The target is regulatory protein RecX from Actinomycetota.

Target sequence: MSDDAYEAALRALHHRDRTELEIEEQLRARGFSDDDCSRALETLRRTGLVDDERFARSRASSLSERGAGNTLIRARLAEAGVASDLVDGALDAVEEEVARARRIVERRGASPKTARYLYGKGFSDEAIRTVIAEDDSGELG

Starting antibody Fv, numbered sequentially along each chain: VH: QVQLQQSRAELARPGASVKMSCKASGYLFTLLNMQWVKQRPGQALEWIGYINPRSGKTKNNQKFKDKATLTADKSSSTAYMQLSSLTSDDSAVYYCARSRGYFDYWGQGTTLTVSS VL: DIVLTQSPAILSVTPGDSVSLSCRASQSVSGFLHWYQQRSHESPRLLITYALFPASGIPSRFSGNGSGTDFTLNINSVETEDFGMYFCQQILRYPLTFGGGTKLEIK

Predicted complex (target, then binder):
């Protein structure tokens, strides 16, 4: 019983890294009991096969590389069940939001269209205003 | 299907205490904090505090520090809130809510009426 | 404590109208603001997370924007099921606080 839950969790982990919450949700969807889920997660945590801090750093880096702003990154990590201090640590490890926004503006031009693009990617209003103002008179085009 | 089932309505006298419950199902109770919220009729929501069911650690709004005591029972997947030294200001609907930084699932509410 | 001021307090509209609800914070909450709907005699329902992102199952007519101190919930083409109370919530600093609400009612 508990060995079956642990084996199911290992199969889920073969596909990608996951949080404790994500593993619990998959085990419960398969009908495993609270006791089975708890025992499996305790073993996975003890052995390091599940590690929410590692998950947060890897996911933040991946989302950042795909052009996500910090608000979107925080939202995705929180939804996965990552504690807020781990989210902060993961964001400290990626390049500053303003620098990432600046490169996007350099490629796309400082315009209202680019500001809307950055907003849709989850960049903070402060970062968007900063990079648009730097590139021109501080007005969107 | 995540559900938070709250205990039935309470009628109490000033000065008494009541203890209401919030039973969680559809997820592992110990993975997420349980929040408590007060709403007086026609008024805004007020955050009371939360409990971490795994550790038993709590954080309370200072306004409710001596009013509300939060506990949890892991074996029954149930969070509890005890309200003490009741006054008419405590008459309200009380909600529990599961939190991932935002309150994604809410109980149906427990109505407390404090009357002399 | 961070005070969230919602305006207007009451918004009377006809189904099919598009509306915007305002939430203003007494100090910056960055993007750490959520929106909830509460229909009459119901518990709150999560609508928008982190100012911008609709929760699972929320109709596309609901959208949010804003950052820092000024936030807006938009309802495009109000439906009869949308009447009720709308609350914003900040989670940046303890104590967590909610706005006073906007009542959306039929004209």
């Amino acid at each position: 019983m508990s060995d079956d839950a642990y084996e199911a969790a290992l199969r889920a982990l073969h596909h990608r890294d996951r949080t404790e919450l994500e593993i619990e949700e998959q085990l419960r969807a398969r009908g495993f009991s609270d006791d089975d889920c708890s025992r499996a997660l305790e073993t996975l945590r003890r052995t390091g096969l599940v590690d929410d801090e590692r998950f947060a750093r890897s996911r933040a880096s991946s989302l950042s590389e795909r052009g996500a702003g910090n608000t979107l990154i925080r939202a995705r990590l929180a939804e996965a069940g990552v504690a807020s201090d781990l989210v902060d640590g993961a964001l400290d490890a990626v390049e500053e939001e303003v620098a990432r926004a600046r490169r996007i503006v350099e490629r796309r031009g400082a315009s209202p269209k680019t500001a809307r693009y950055l907003y849709g990617k989850g960049f903070s209003d402060e970062a968007i205003r900063t990079v648009i103002a730097e590139d021109d008179s501080g007005e969107l085009g | 299907q995540v559900q938070l089932q709250q205990s039935r309505a309470e009628l109490a006298r000033p000065g008494a205490s009541v203890k209401m419950s919030c039973k969680a199902s559809g997820y592992l109770f110990t993975l997420l904090n349980m929040q408590w919220v007060k709403q007086r009729p026609g008024q805004a929501l007020e955050w009371i505090g939360y409990i971490n069911p795994r550790s038993g650690k709590t954080k309370n709004n200072q306004k409710f520090k001596d009013k509300a005591t939060l506990t949890a029972d892991k074996s029954s997947s149930t969070a509890y809130m005890q309200l003490s030294s009741l006054t008419s200001d405590d008459s309200a609907v009380y909600y529990c809510a599961r939190s991932r930084g935002y309150f994604d699932y809410w109980g149906q509410g427990t109505t407390l009426t404090v009357s002399s | 404590d961070i005070v969230l001021t919602q305006s207007p307090a009451i918004l009377s509209v006809t189904p099919g109208d598009s509306v915007s609800l305002s939430c203003r914070a007494s100090q910056s909450v960055s993007g750490f603001l959520h929106w909830y709907q509460q229909r009459s005699h119901e518990s709150p329902r999560l609508l928008i997370t982190y100012a911008l992102f609709p929760a699972s199952g929320i109709p596309s007519r609901f959208s949010g924007n804003g950052s820092g101190t000024d936030f807006t919930l938009n309802i495009n083409s109000v439906e009869t099921e949308d009447f009720g109370m709308y609350f914003c919530q900040q989670i940046l600093r303890y104590p967590l606080t909610f706005g006073g609400g906007t009542k959306l009612e039929i004209k």

Every structure and binding effect here is predicted by a model, not measured.

## Mutant 1

What happens with heavy-chain L28M and R54Y? The pair is expected to hurt binding. L28 lies against target E24, D34 and C37, with a backbone hydrogen bond to E24, while R54 forms a salt bridge with target E20. Tyrosine cannot supply that positive charge, a plausible cost, but the mutant's placement is too uncertain to show new contacts.

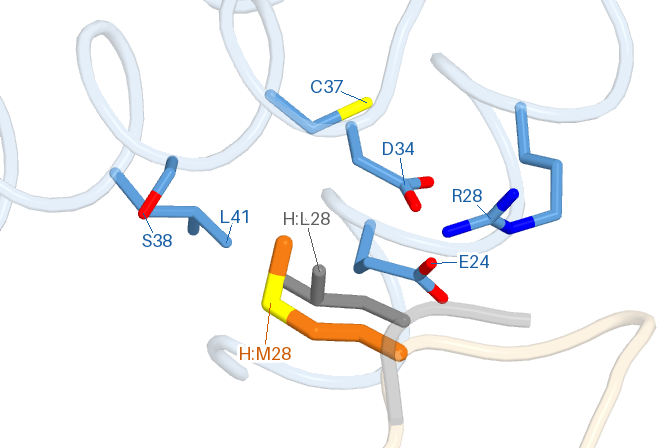
Heavy-chain L28M near target E24, D34 and C37, with the old side chain gray, the new one orange and target residues blue. Each close-up shows one of several predicted models, with close polar atoms joined by dashes; the discussion ignores those that don't recur across predictions.

## Mutant 2

How do heavy-chain L28Y and R100S fare? They give a poorer predicted binder than the start. R100 makes a salt bridge with target E25 and a hydrogen bond to the backbone of target E79. A short, neutral serine probably cannot replace these, though no reliable pose emerges.

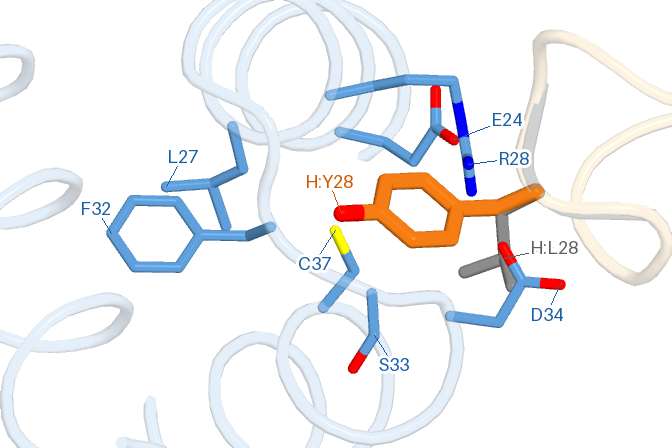
Heavy-chain L28Y, laid onto the earlier pose, near target E24, D34 and C37.

## Mutant 3

What about heavy-chain L31F with R100K? This is computed to be unfavorable. L31 nestles against target E20, L21 and E24. Phenylalanine stays hydrophobic and lysine stays positive, so side-chain shape may matter, but the model cannot place either with confidence.

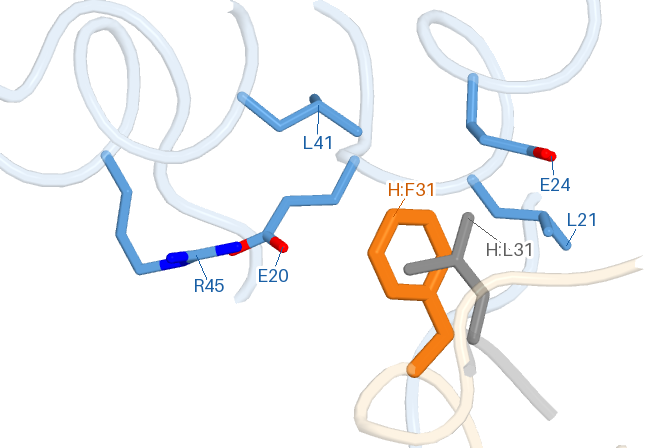
Heavy-chain L31F near target E20, L21 and E24.

## Mutant 4

What follows from heavy-chain R100I and light-chain Y50F? Together they are predicted to diminish binding. Isoleucine removes the charge paired with target E25, and phenylalanine takes the hydroxyl off a ring resting on target A75 and A78. The new contacts are unresolved, and neither change can be blamed alone.

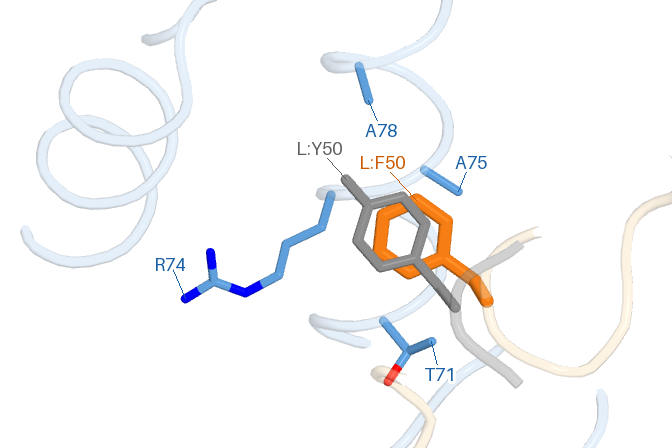
Light-chain Y50F near target R74, A75 and A78.

## Mutant 5

How does heavy-chain L28M do alongside heavy-chain L31R? The combination is expected to hurt, so the start remains the best design so far. Both leucines touch target E24, and longer, more flexible replacements may fit that helix less well. There is no dependable pose to check this against.

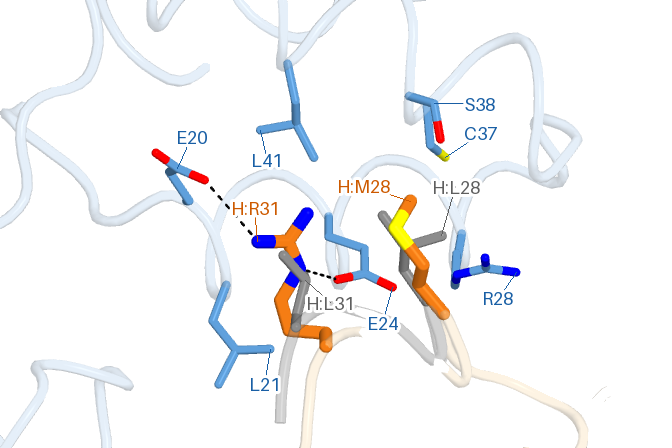
Heavy-chain L28M and L31R near target E20, L21, E24 and C37.

## Mutant 6

What does light-chain F32H do? It is predicted to boost binding and is carried forward. Phenylalanine only leans on target R74, whereas histidine keeps that contact and adds a hydrogen bond. A ring nitrogen of neutral histidine can accept a hydrogen bond from arginine, which likely explains the gain.

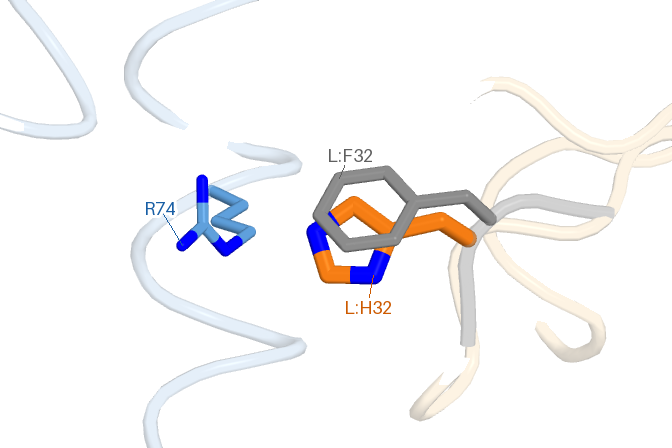
Light-chain F32H beside target R74.

## Mutant 7

What comes of heavy-chain L32M with light-chain F53Y? The result is a better predicted binder, and both changes stay. Methionine touches target L21 as leucine does. Tyrosine keeps the ring against target L72 and A75 and also reaches T71. Since phenylalanine touches T71 in the starting design too, the contacts do not clearly explain the gain.

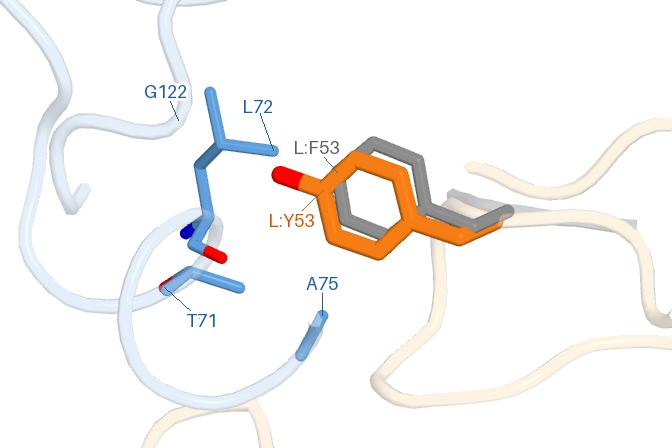
Light-chain F53Y near target T71, L72 and A75.

## Mutant 8

Where do heavy-chain L28M and R100Q lead? They are predicted to be severely damaging. In the best design so far, L28 contacts target E24 and S38, and R100 still pairs with target E25. Glutamine can form hydrogen bonds but no salt bridge, which may contribute. The model finds no convincing arrangement for this complex.

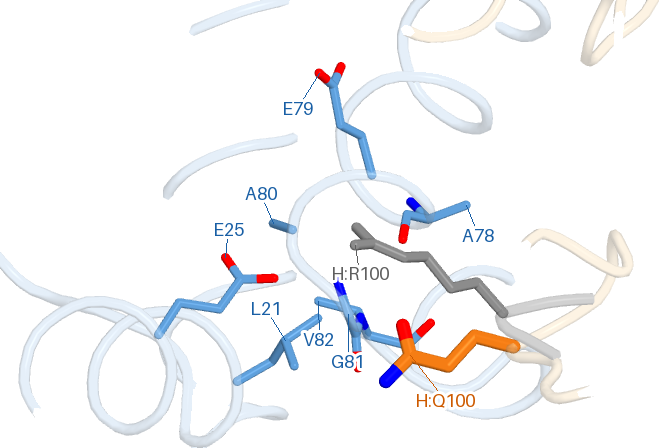
Heavy-chain R100Q, laid onto the earlier pose, near target E25 and E79.

## Mutant 9

What is the effect of light-chain G31S and L52M? The pair is computed to be favorable and joins the best design so far. Glycine has no consistent target contact, while serine touches and hydrogen-bonds to target T71. Methionine takes over leucine's contact with target Y119.

The new hydrogen bond is a plausible reason, although the changes are not tested separately. Meanwhile, heavy-chain R100 gives up target E25 and now pairs with target D52.

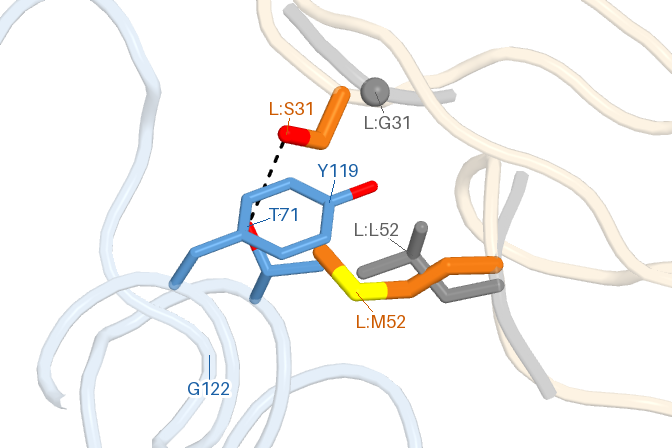
Light-chain G31S and L52M near target T71 and Y119.

## Mutant 10

How does heavy-chain L31R behave by itself? It is predicted to diminish binding and is dropped. Leucine's packing against target E20, L21 and E24 gives way to a salt bridge with E20. However, heavy-chain R54 loses its own bridge to E20, and the new arginine sits near the positive target R45. The change seems merely to swap E20's partner while sacrificing packing and adding repulsion.

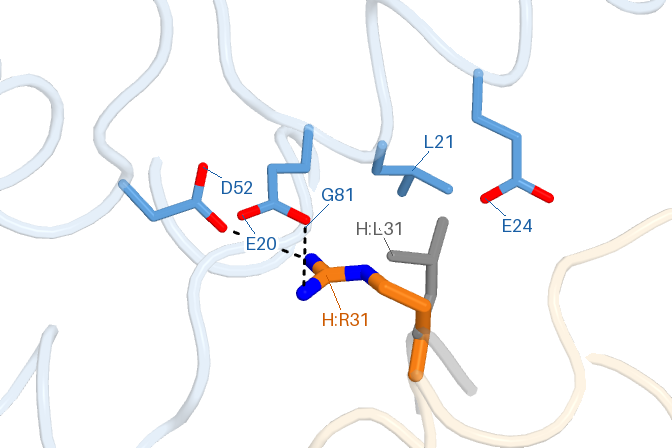
Heavy-chain L31R near target E20, L21 and E24.

## Mutant 11

What if heavy-chain L31H accompanies heavy-chain R100M? This is expected to hurt badly. Of leucine's neighbors, histidine retains only target E20. Methionine still touches target G81 but lacks arginine's hydrogen bond to that backbone and its salt bridge with target D52. Heavy-chain L28 also leaves target S38, and heavy-chain R54 loses its bridge to E20, suggesting a wider loosening.

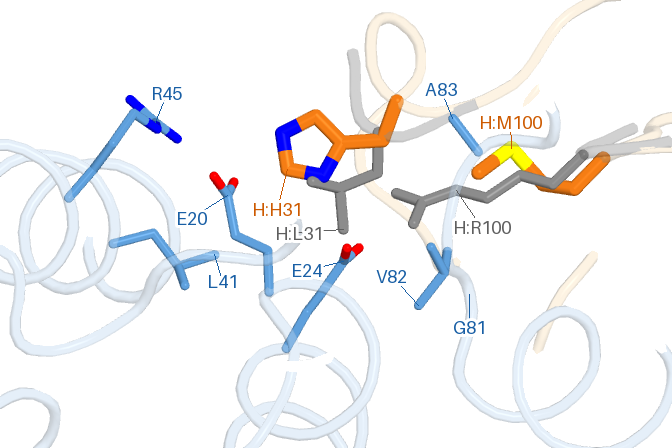
Heavy-chain L31H and R100M near target E20, E24 and G81.

## Mutant 12

How do heavy-chain L31Y and light-chain Y50F turn out? They make a far poorer predicted binder. The new tyrosine hydrogen-bonds to target E20 and R45 and touches L41, but abandons target L21 and E24. The phenylalanine keeps target R74 and A75 and adds A78. Elsewhere, heavy-chain R100 regains its bridge to target E25, while heavy-chain L28 loses target S38.

With so much gained, the contacts do not readily explain the large drop. Leucine's fit against the helix may be worth more than the added polar bonds.

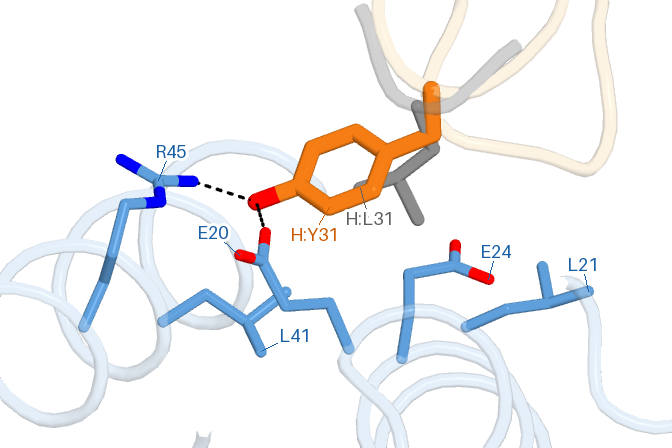
Heavy-chain L31Y near target E20, L21, E24, L41 and R45.

## Mutant 13

What do heavy-chain M32F and light-chain M52L bring? They are predicted to be advantageous, and both are kept. Phenylalanine, like methionine, rests on target L21. The restored leucine touches target T71, where methionine touches target Y119.

Light-chain S31 gains a hydrogen bond to target R74 and light-chain H32 gains one to target D88, while light-chain S67 stops packing against target D125. The benefit may come from the light chain settling differently, but neither change can take sole credit.

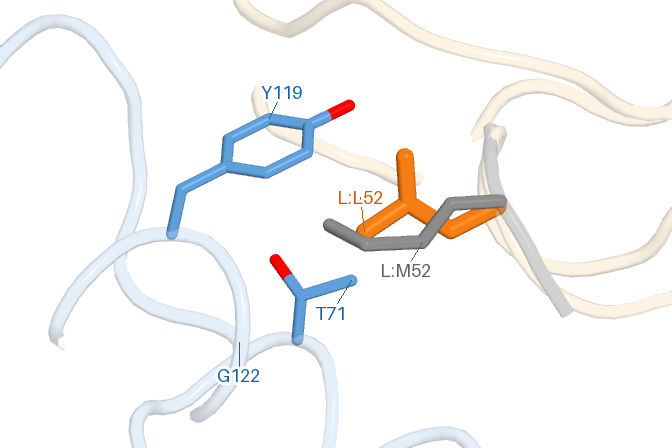
Light-chain M52L near target T71 and Y119.

## Mutant 14

What results from heavy-chain R100V with light-chain Y50T? The pair is computed to be strongly unfavorable. R100 now forms a salt bridge with target D52, hydrogen-bonds to the backbone at target G81 and S84, and touches A83. Y50 covers target R74, A75 and A78. Short, branched side chains probably cannot span either site, although the mutant's pose is uncertain.

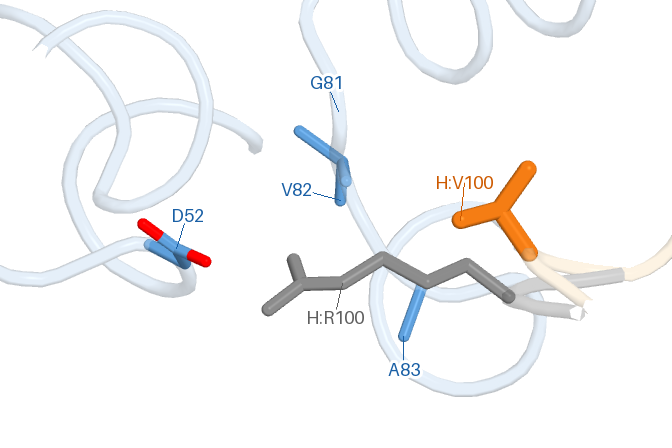
Heavy-chain R100V, laid onto the earlier pose, near target D52, G81 and A83.

## Mutant 15

How does the design respond to heavy-chain R54H and light-chain Y53M? They are predicted to diminish binding sharply. Histidine is shorter than arginine and mostly neutral, so it is unlikely to keep the salt bridge with target E20. Methionine removes the flat ring lying on target T71, L72 and A75. No trustworthy placement shows what forms instead.

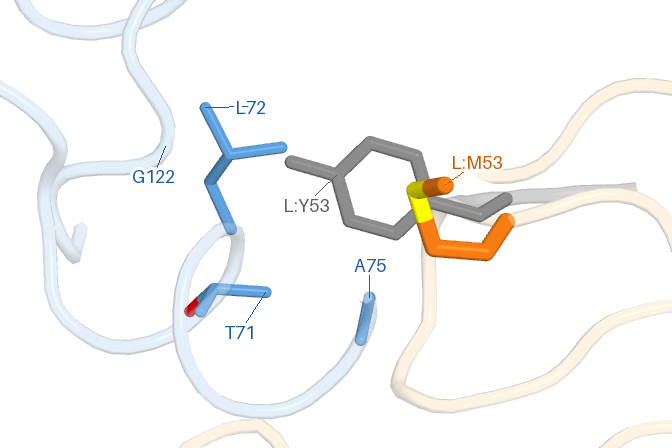
Light-chain Y53M, laid onto the earlier pose, near target T71, L72 and A75.

## What the predictions favor

The best design overall is mutant 13, a far better predicted binder than the start, with a confidently modelled interface. It carries heavy-chain L32F and light-chain G31S, F32H and F53Y.

Final sequence: VH: QVQLQQSRAELARPGASVKMSCKASGYLFTLFNMQWVKQRPGQALEWIGYINPRSGKTKNNQKFKDKATLTADKSSSTAYMQLSSLTSDDSAVYYCARSRGYFDYWGQGTTLTVSS VL: DIVLTQSPAILSVTPGDSVSLSCRASQSVSSHLHWYQQRSHESPRLLITYALYPASGIPSRFSGNGSGTDFTLNINSVETEDFGMYFCQQILRYPLTFGGGTKLEIK

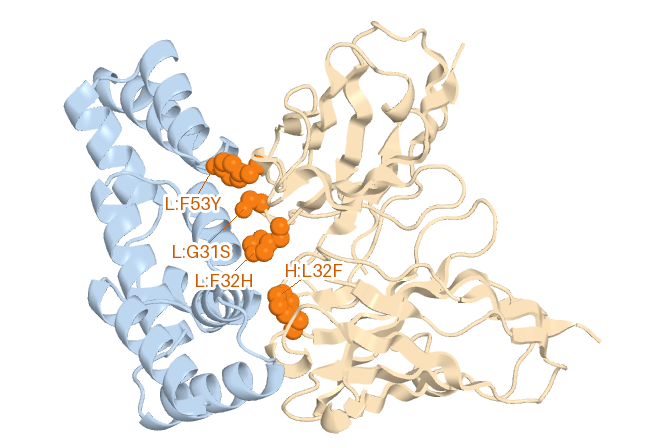
The final complex, with the target pale blue, the binder pale orange and side chains that differ from the start as orange spheres.

On the light chain, the predictions favor compact hydrogen-bonding residues, S31 and H32, facing target T71, R74 and D88. Only the histidine's benefit is shown in isolation. Beside them, aromatic Y50 and Y53 and hydrophobic L52 cover the target helix from T71 to A78.

On the heavy chain, they favor leucines at 28 and 31 around target E24 and a large hydrophobic residue at 32 against target L21. Arginines suit positions 54 and 100, where they reach target E20 and D52.

The predictions argue against replacing heavy-chain L28, L31, R54 or R100, or light-chain Y50, although most of that evidence comes from paired changes. For this target, they favor adding hydrogen bonds while preserving packing, and disfavor trading a well-fitted leucine for new polar contacts.